# Mutating a minibinder against a Sigma-70 family RNA polymerase sigma factor

A tryptophan stood out in the binding site, set on a helix near a pair of leucines, an arginine and a glutamate. It belonged to the target, a Sigma-70 family RNA polymerase sigma factor from Propionibacteriales.

Target sequence, possibly a single domain: MARRRDFSDWATDNSAPLFRRALLLTGDWHRAEDLVQETLAKLYVSWARVDLDRNATGYAMRTLFHVFVSDRRRRPAEVALVDVVPERPEPGRDLDLRLDLAKILAVLSPQERFVVVSRYLDDLSVEEVARMLGRTRSWVRTTSHRALRRIQTAAPSPLTSSLLT

Starting minibinder, 85 residues: SRRRERFERLLIIFFILFYALDAFVGGNDGDPEFKKLIREFEEALRQGNPDERFRSLRRLIRAARRFLQRVINALIRRERRRERQ

Computed backbone of the complex, before any changes:
């Protein structure tokens, strides 16, 4: 008989994709650990239902999304970017301009950051992200477009314009 | 122009990947694969043919994604080993 999968065994085998996503979202190992721990705790509470549906990976990613967007410690970047960015020497890899991608990603809302990571770092399609998050394709397209526009505005040309002419 | 907007979008995506790699690799000083990626990006920007430049940047985005995946997976495996001790 196929038993209800032991949650601990499933988590051991399947937490790596969650950790990778959490690291991309937070940029910090300890914050990623906290995010994954909370996600796994919520999955544990629901495990009988989740395992029965045979879509634990989908539930895990959706739970990660909701935990990430509800985390008040990740306030919108407008406040955090200016006041709390730690000072460190920037690499000298500027193409005539100093580009601080940390500041650029920090301007995204939690929803926008999750979508950008999923769509463009993990190369998931609009349809795949919509299915994963339980959202419409239209919502994903709109969120993606808004996120890329925010990034473009936060790091305006001259870099991108001069390189394209 | 629609082509310029698509190229700018790819540049933004590549810079996001570049920053992620820098954060997890610790800069471009010692990692030969990261250095190679940067050189190839610079060469792609020098392409005079817009179609070749576009194709080169798409290829670089795929390479950067694969590299990032390997780097993060290795980091996770390393931290898992430490936790077992």
């Amino acid at each position: 008989m196929a038993r209800r999968r032991d949650f601990s065994d499933w988590a051991t085998d399947n937490s790596a994709p969650l950790f990778r996503r959490a690291l991309l979202l937070t940029g910090d190992w300890h914050r990623a650990e906290d995010l994954v721990q909370e996600t796994l705790a919520k999955l544990y509470v629901s495990w009988a239902r989740v395992d029965l549906d045979r879509n634990a990976t989908g539930y895990a990613m959706r739970t990660l999304f909701h935990v990430f967007v509800s985390d008040r410690r990740r306030r919108p970047a407008e406040v955090a970017l200016v006041d709390v960015v730690p000072e460190r020497p920037e690499p000298g890899r500027d193409l005539d301009l100093r580009l601080d991608l940390a500041k650029i990603l920090a301007v995204l809302s939690p929803q926008e950051r999750f979508v950008v990571v999923s769509r463009y770092l993990d190369d998931l399609s609009v349809e795949e992200v919509a299915r994963m998050l339980g959202r419409t394709r239209s919502w994903v397209r709109t969120t993606s477009h808004r996120a890329l526009r925010r990034i473009q505005t936060a790091a305006p040309s001259p870099l991108t314009s001069s390189l394209l002419t | 122009s629609r082509r310029r907007e698509r190229f700018e979008r790819l540049l933004i995506i590549f810079f996001i990947l570049f920053y992620a790699l820098d954060a997890f690799v610790g800069g471009n000083d010692g990692d030969p694969e990261f250095k190679k990626l940067i050189r190839e990006f610079e060469e792609a920007l020098r392409q005079g043919n817009p179609d070749e430049r576009f194709r080169s940047l798409r290829r670089l985005i795929r390479a950067a994604r694969r590299f990032l995946q390997r780097v993060i997976n290795a980091l996770i495996r390393r931290e898992r080993r430490r936790e077992r001790q």

All structures and mutational effects described here were computed, not measured by experiment.

The binder's third helix initially lay against that tryptophan, W29, and the target's F19, R20 and L24. Its first helix met a largely nonpolar target surface including L101, Y120, L121, L148 and I151, while its second reached target L163. Each candidate was made from, and compared with, the best design so far, called the baseline.

## I72L

I72L, in the binder's third helix, was predicted to favor binding strongly. Isoleucine had rested against target R20 and L24, and leucine reached L23 as well. Binder L75 and I76 also gained contact with target L23, and binder N73 formed a hydrogen bond to target R20, although binder E8 lost its bond to target Q152. Leucine branches farther from the backbone than isoleucine, which may have let the helix settle more snugly. This candidate became the baseline.

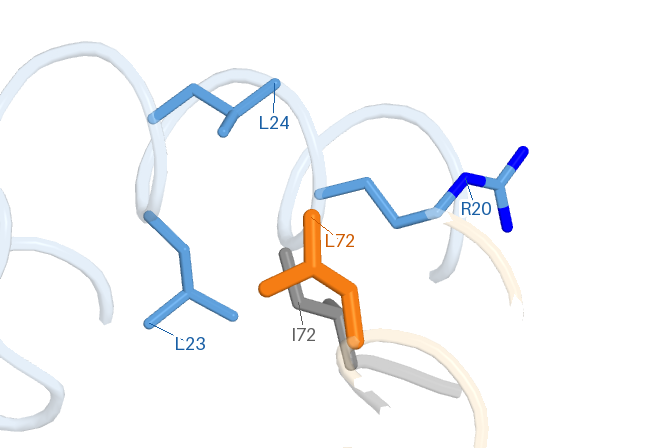
I72L beside target R20, L23 and L24, with the old side chain gray, the new one orange and target residues blue. These views use one predicted model apiece and draw its polar contacts as dashes; only those that persist from model to model count as bonds in the text.

## E79R

Against the baseline, E79R was predicted to leave a poorer binder. The third-helix arginine stayed against target W29 and added a salt bridge to E33, but binder L68 and L75 lost contact with target L24 and L23, respectively. The charge pair apparently did not repay the lost nonpolar packing, and the mutation was dropped.

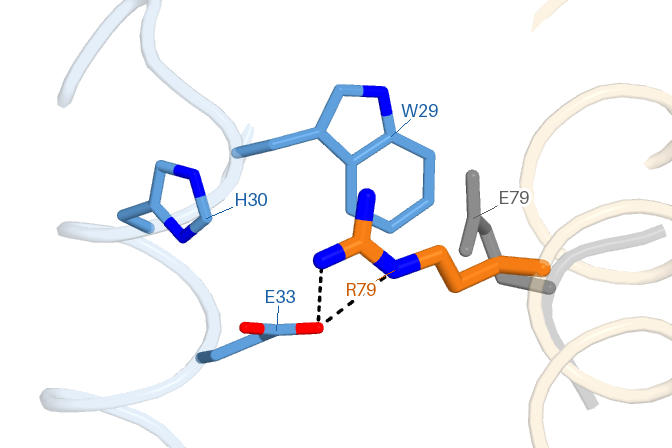
E79R with target W29, H30 and E33.

## F18L and F24L

With F18L and F24L in the first helix, modelled binding deteriorated sharply. Binder F18 had touched target L97, and binder F24 had lain against target L23 and G27. The candidate could not be placed reliably on the target, so there were no new contacts to interpret. Leucine may have been too small to replace one or both rings. Both phenylalanines were retained.

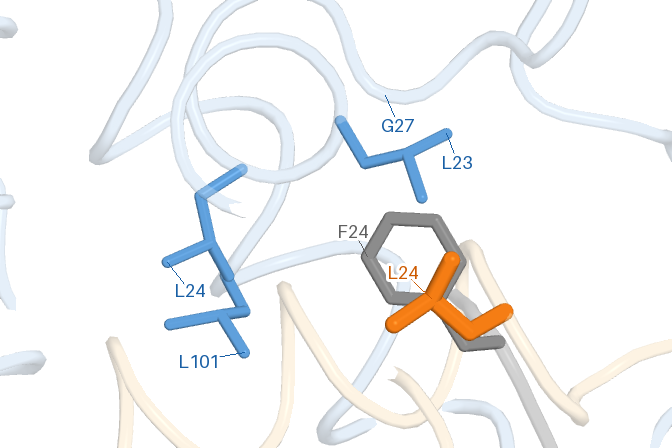
F24L with target L23, L24, G27 and L101.

## E8N

The computed affinity of E8N marked a decline from the baseline. The first-helix glutamate had leaned on target L164, whereas the shorter, uncharged asparagine only grazed L164 and Q152. Binder Y19 also lost target L99, and binder L75 lost target L23, suggesting a loosening beyond the mutated position. The baseline stood.

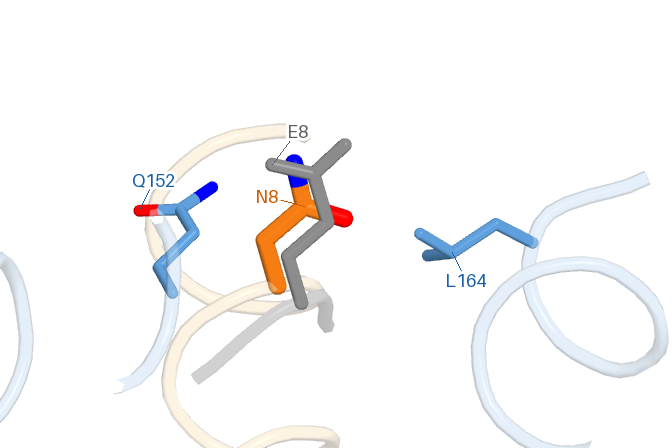
E8N with target Q152 and L164.

## R9E and A23Q

The R9E and A23Q mutations enhanced predicted affinity. Both lay in the first helix. Binder position 9 kept its contact with target L148 despite the charge reversal, plausibly through the methylene groups that both side chains offer. Binder A23 had scarcely reached target L101, but glutamine hydrogen-bonded to the backbone of target G27. That bond was a possible source of the gain, though neither mutation was tested alone. Both entered the baseline.

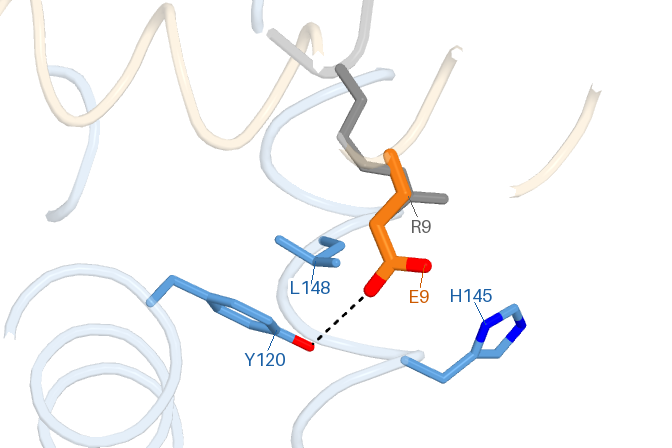
R9E with target Y120, H145 and L148.

## I12T, Y19I, R62K and E79M

Together, I12T, Y19I, R62K and E79M were predicted to favor binding. In the first helix, T12 preserved contact with target I151 and Q152 and added a hydrogen bond to the latter: threonine keeps isoleucine's branching while supplying a hydroxyl. Binder I19 met target L99 and I104, as tyrosine had, and also D100. Nearby, binder I13 gained target L148, and binder F15 gained target I104.

In the third helix, position 62 made no lasting target contact before or after. M79 stayed against target W29, where a flexible, nonpolar side chain might suit the indole ring better than glutamate. The individual contributions could not be separated, and all four mutations were carried forward.

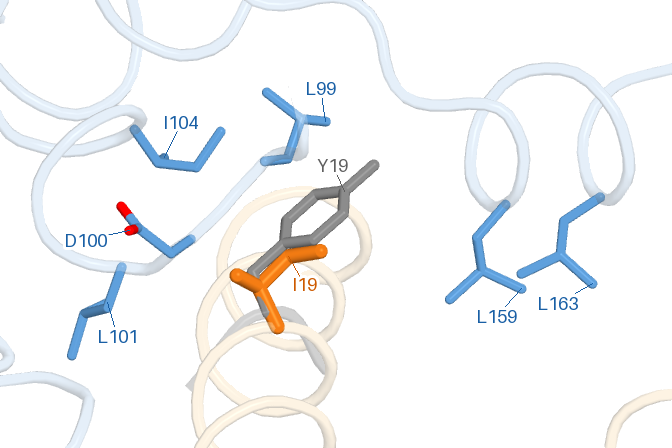
Y19I with target residues including L99, D100 and I104.

## F14N, A20Y, N73D and R80L

F14N, A20Y, N73D and R80L were expected to leave a far poorer binder than the baseline. No dependable bound arrangement emerged, so only the old contacts offered clues. In the first helix, F14 had lacked a steady target partner, while A20 had sat against target L101, where tyrosine might not fit. In the third, N73 and R80 had hydrogen-bonded to target R20 and S15, respectively, and a leucine side chain cannot make such a bond. The cause remained unresolved, and all four were discarded.

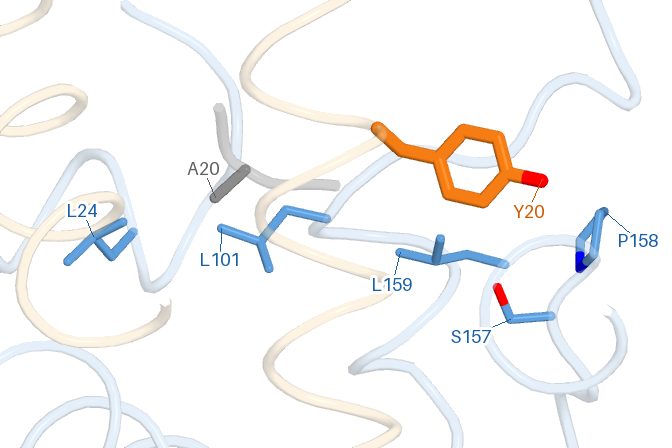
A20Y, laid onto the earlier design's pose, with target L24, L101, S157, P158 and L159.

## E83L

With E83L, modelled binding held steady. Near the end of the binder's third helix, glutamate had sat close to the like-charged target E33, which leucine merely brushed. Binder I19 meanwhile lost contact with target I104. Removing an apparent repulsion brought no net benefit, and the baseline was kept.

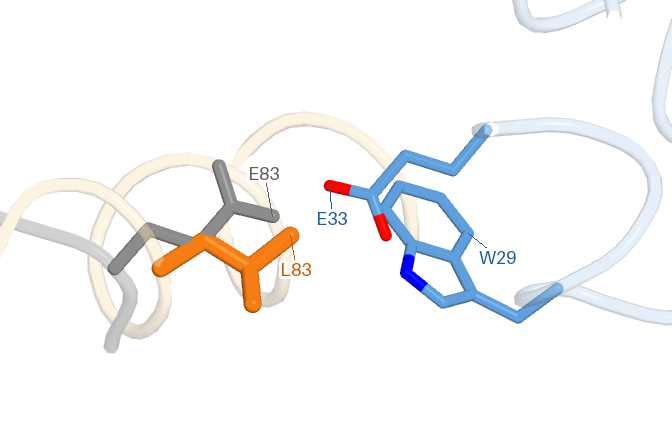
E83L with target W29 and E33.

## I13A and Q69K

For I13A with Q69K, computed affinity declined from the baseline. In the first helix, alanine retained target Y120 but no longer reached L148. In the third, glutamine had only skimmed target R20, whereas lysine lay against it and brought positive charges together. Lost packing, repulsion or both could have contributed. Neither mutation was adopted.

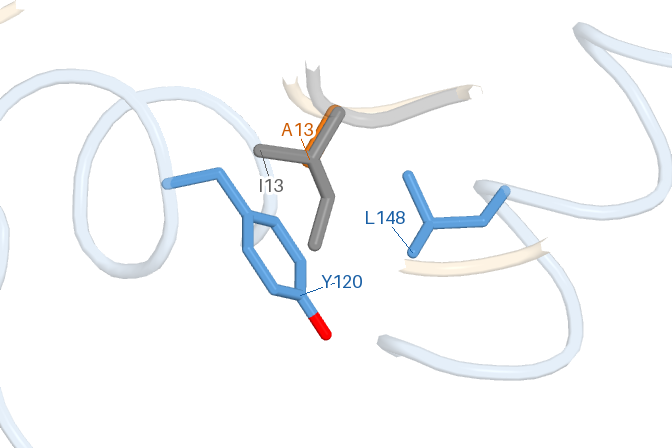
I13A with target Y120 and L148.

## I16L and F18I

The first-helix mutations I16L and F18I were neutral with respect to predicted affinity. Binder L16 kept target I151 but lost L121. Target L101 gained contact with binder I19 and lost it with binder A20, and binder F15 parted from target I104. Binder position 18 had no consistent target contact in either this baseline or the candidate, which may explain its tolerance. The baseline was unchanged.

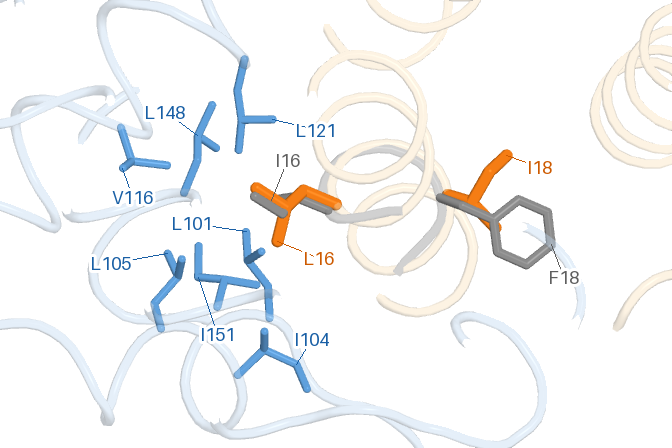
I16L and F18I with target residues including L101, I104, L121 and I151.

## D22E and E83M

D22E and E83M had a neutral influence on predicted binding. In the first helix, D22 had made glancing contact with target R98, while glutamate found no stable partner. Binder M83, like the earlier leucine, removed the charge near target E33 but hardly engaged it. Both positions seemed peripheral, and neither mutation was kept.

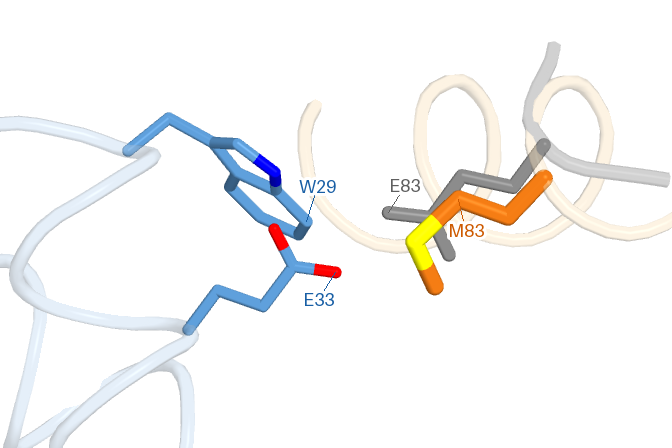
E83M with target W29 and E33.

## E8N and F15G

Against the baseline, E8N with F15G was predicted to leave binding essentially unchanged. Binder position 8 went from faint contact with target Q152 to a hydrogen bond through its own backbone. Removing the first-helix F15 ring gave up target I104 and S157, leaving glycine just within reach of L159 and L163. Binder I16 also lost target I151.

The contacts did not readily explain this tolerance. E8N alone had been unfavorable, but on an earlier baseline, so its effect could not be assumed to transfer. The pair was set aside.

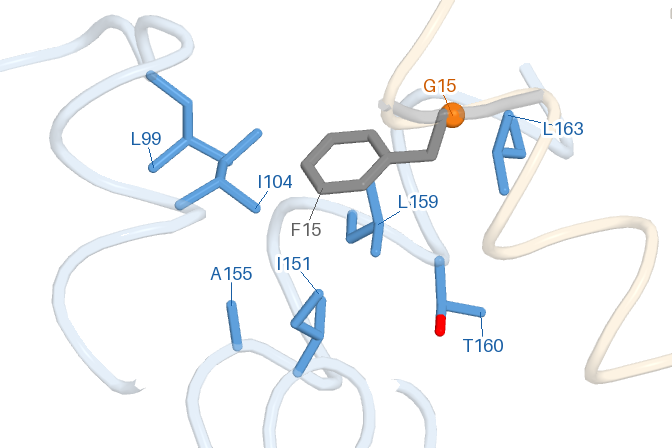
F15G with target residues including I104, L159 and L163.

## Q69R

With Q69R in the third helix, computed binding stayed level with the baseline. Arginine replaced glutamine's marginal contact with closer packing against target R20, perhaps offsetting the repulsion between their charges. This tolerance of a positive charge hinted that I13A had driven the earlier decline with Q69K, although lysine and arginine need not behave alike. Q69 was retained.

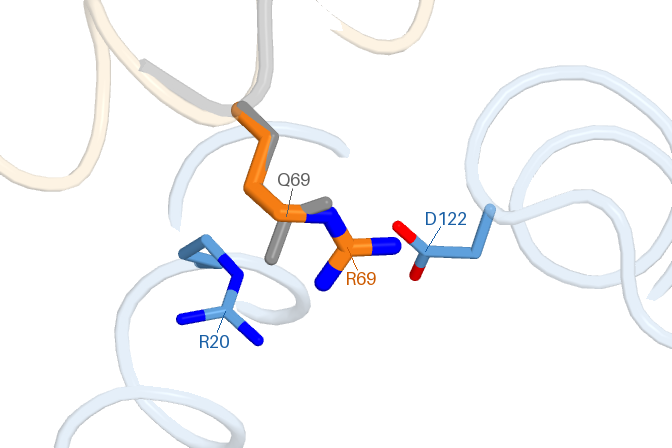
Q69R with target R20 and D122.

## I16L

The predicted affinity of I16L alone showed no real departure from the baseline. The first-helix leucine kept target I151 and exchanged L121 for L101, which in turn met binder I19 instead of binder A20. One set of nonpolar contacts seemed to substitute for another, and the baseline stayed as it was.

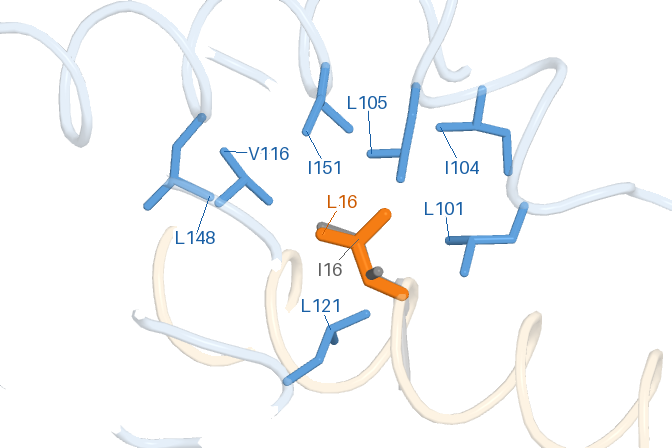
I16L with target residues including L101, L121 and I151.

## I16F and R80E

The I16F and R80E mutations greatly reduced modelled affinity. In the first helix, phenylalanine kept target L121 and reached L101 and V116, but lost I151. Binder I19 and Q23 came against target L101, while Q23 lost a hydrogen bond to that residue's backbone. In the third helix, glutamate made only slight contact with target S15, to which arginine had hydrogen-bonded. The bulky ring, the charge reversal or both may have been responsible, and neither was kept.

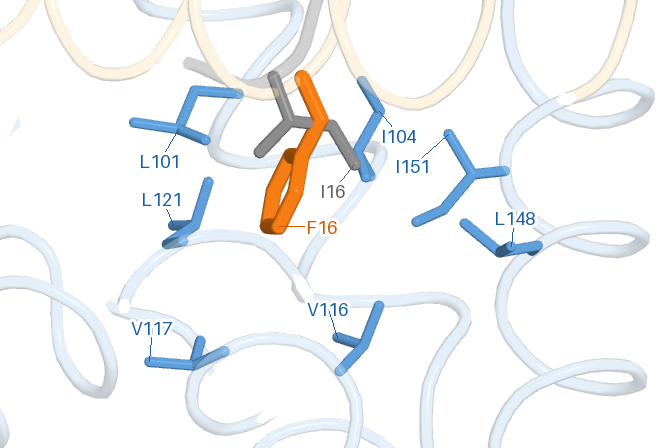
I16F with target residues including L101, V116, L121 and I151.

## The resulting design

The best design overall carried R9E, I12T, Y19I, A23Q, R62K, I72L and E79M. It was predicted to bind far better than the starting design, with a confidently modelled interface.

Final sequence: SRRRERFEELLTIFFILFIALDQFVGGNDGDPEFKKLIREFEEALRQGNPDERFRSLRRLIKAARRFLQRVLNALIRRMRRRERQ

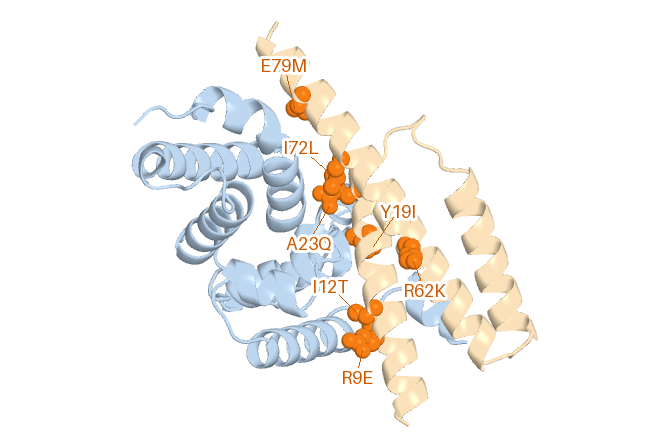
The whole final complex, with the target pale blue, the binder pale orange and side chains that differ from the start as orange spheres.

## What the predictions favored

On the binder's third helix, the predictions favored nonpolar side chains against target L23, L24 and W29. Leucine at binder position 72 had the clearest individual support, accompanied by L75, I76 and M79. Around them, binder R65, N73 and R80 made polar contacts with target D123, R20 and S15, respectively.

On the first helix, the favored design placed aliphatic residues at 13, 16, 17 and 19 against the target surface formed by L99, I104, Y120, L121, L148 and I151, with isoleucine or leucine serving at 16. It kept a small residue at 20 and an aromatic ring at 24, while binder T12 and Q23 supplied hydrogen bonds. Second-helix F41 and L45 covered target L163.

The predictions argued against arginine at binder position 79 and gave no reward for removing the charge at 83. Combinations that shrank binder I13 or F24, put an aromatic ring at 16 or 20, or replaced R80 also fared poorly, though none of those mutations was isolated. Overall, the predictions favored closely fitted nonpolar packing, edged with hydrogen bonds, over a salt bridge gained at that packing's expense.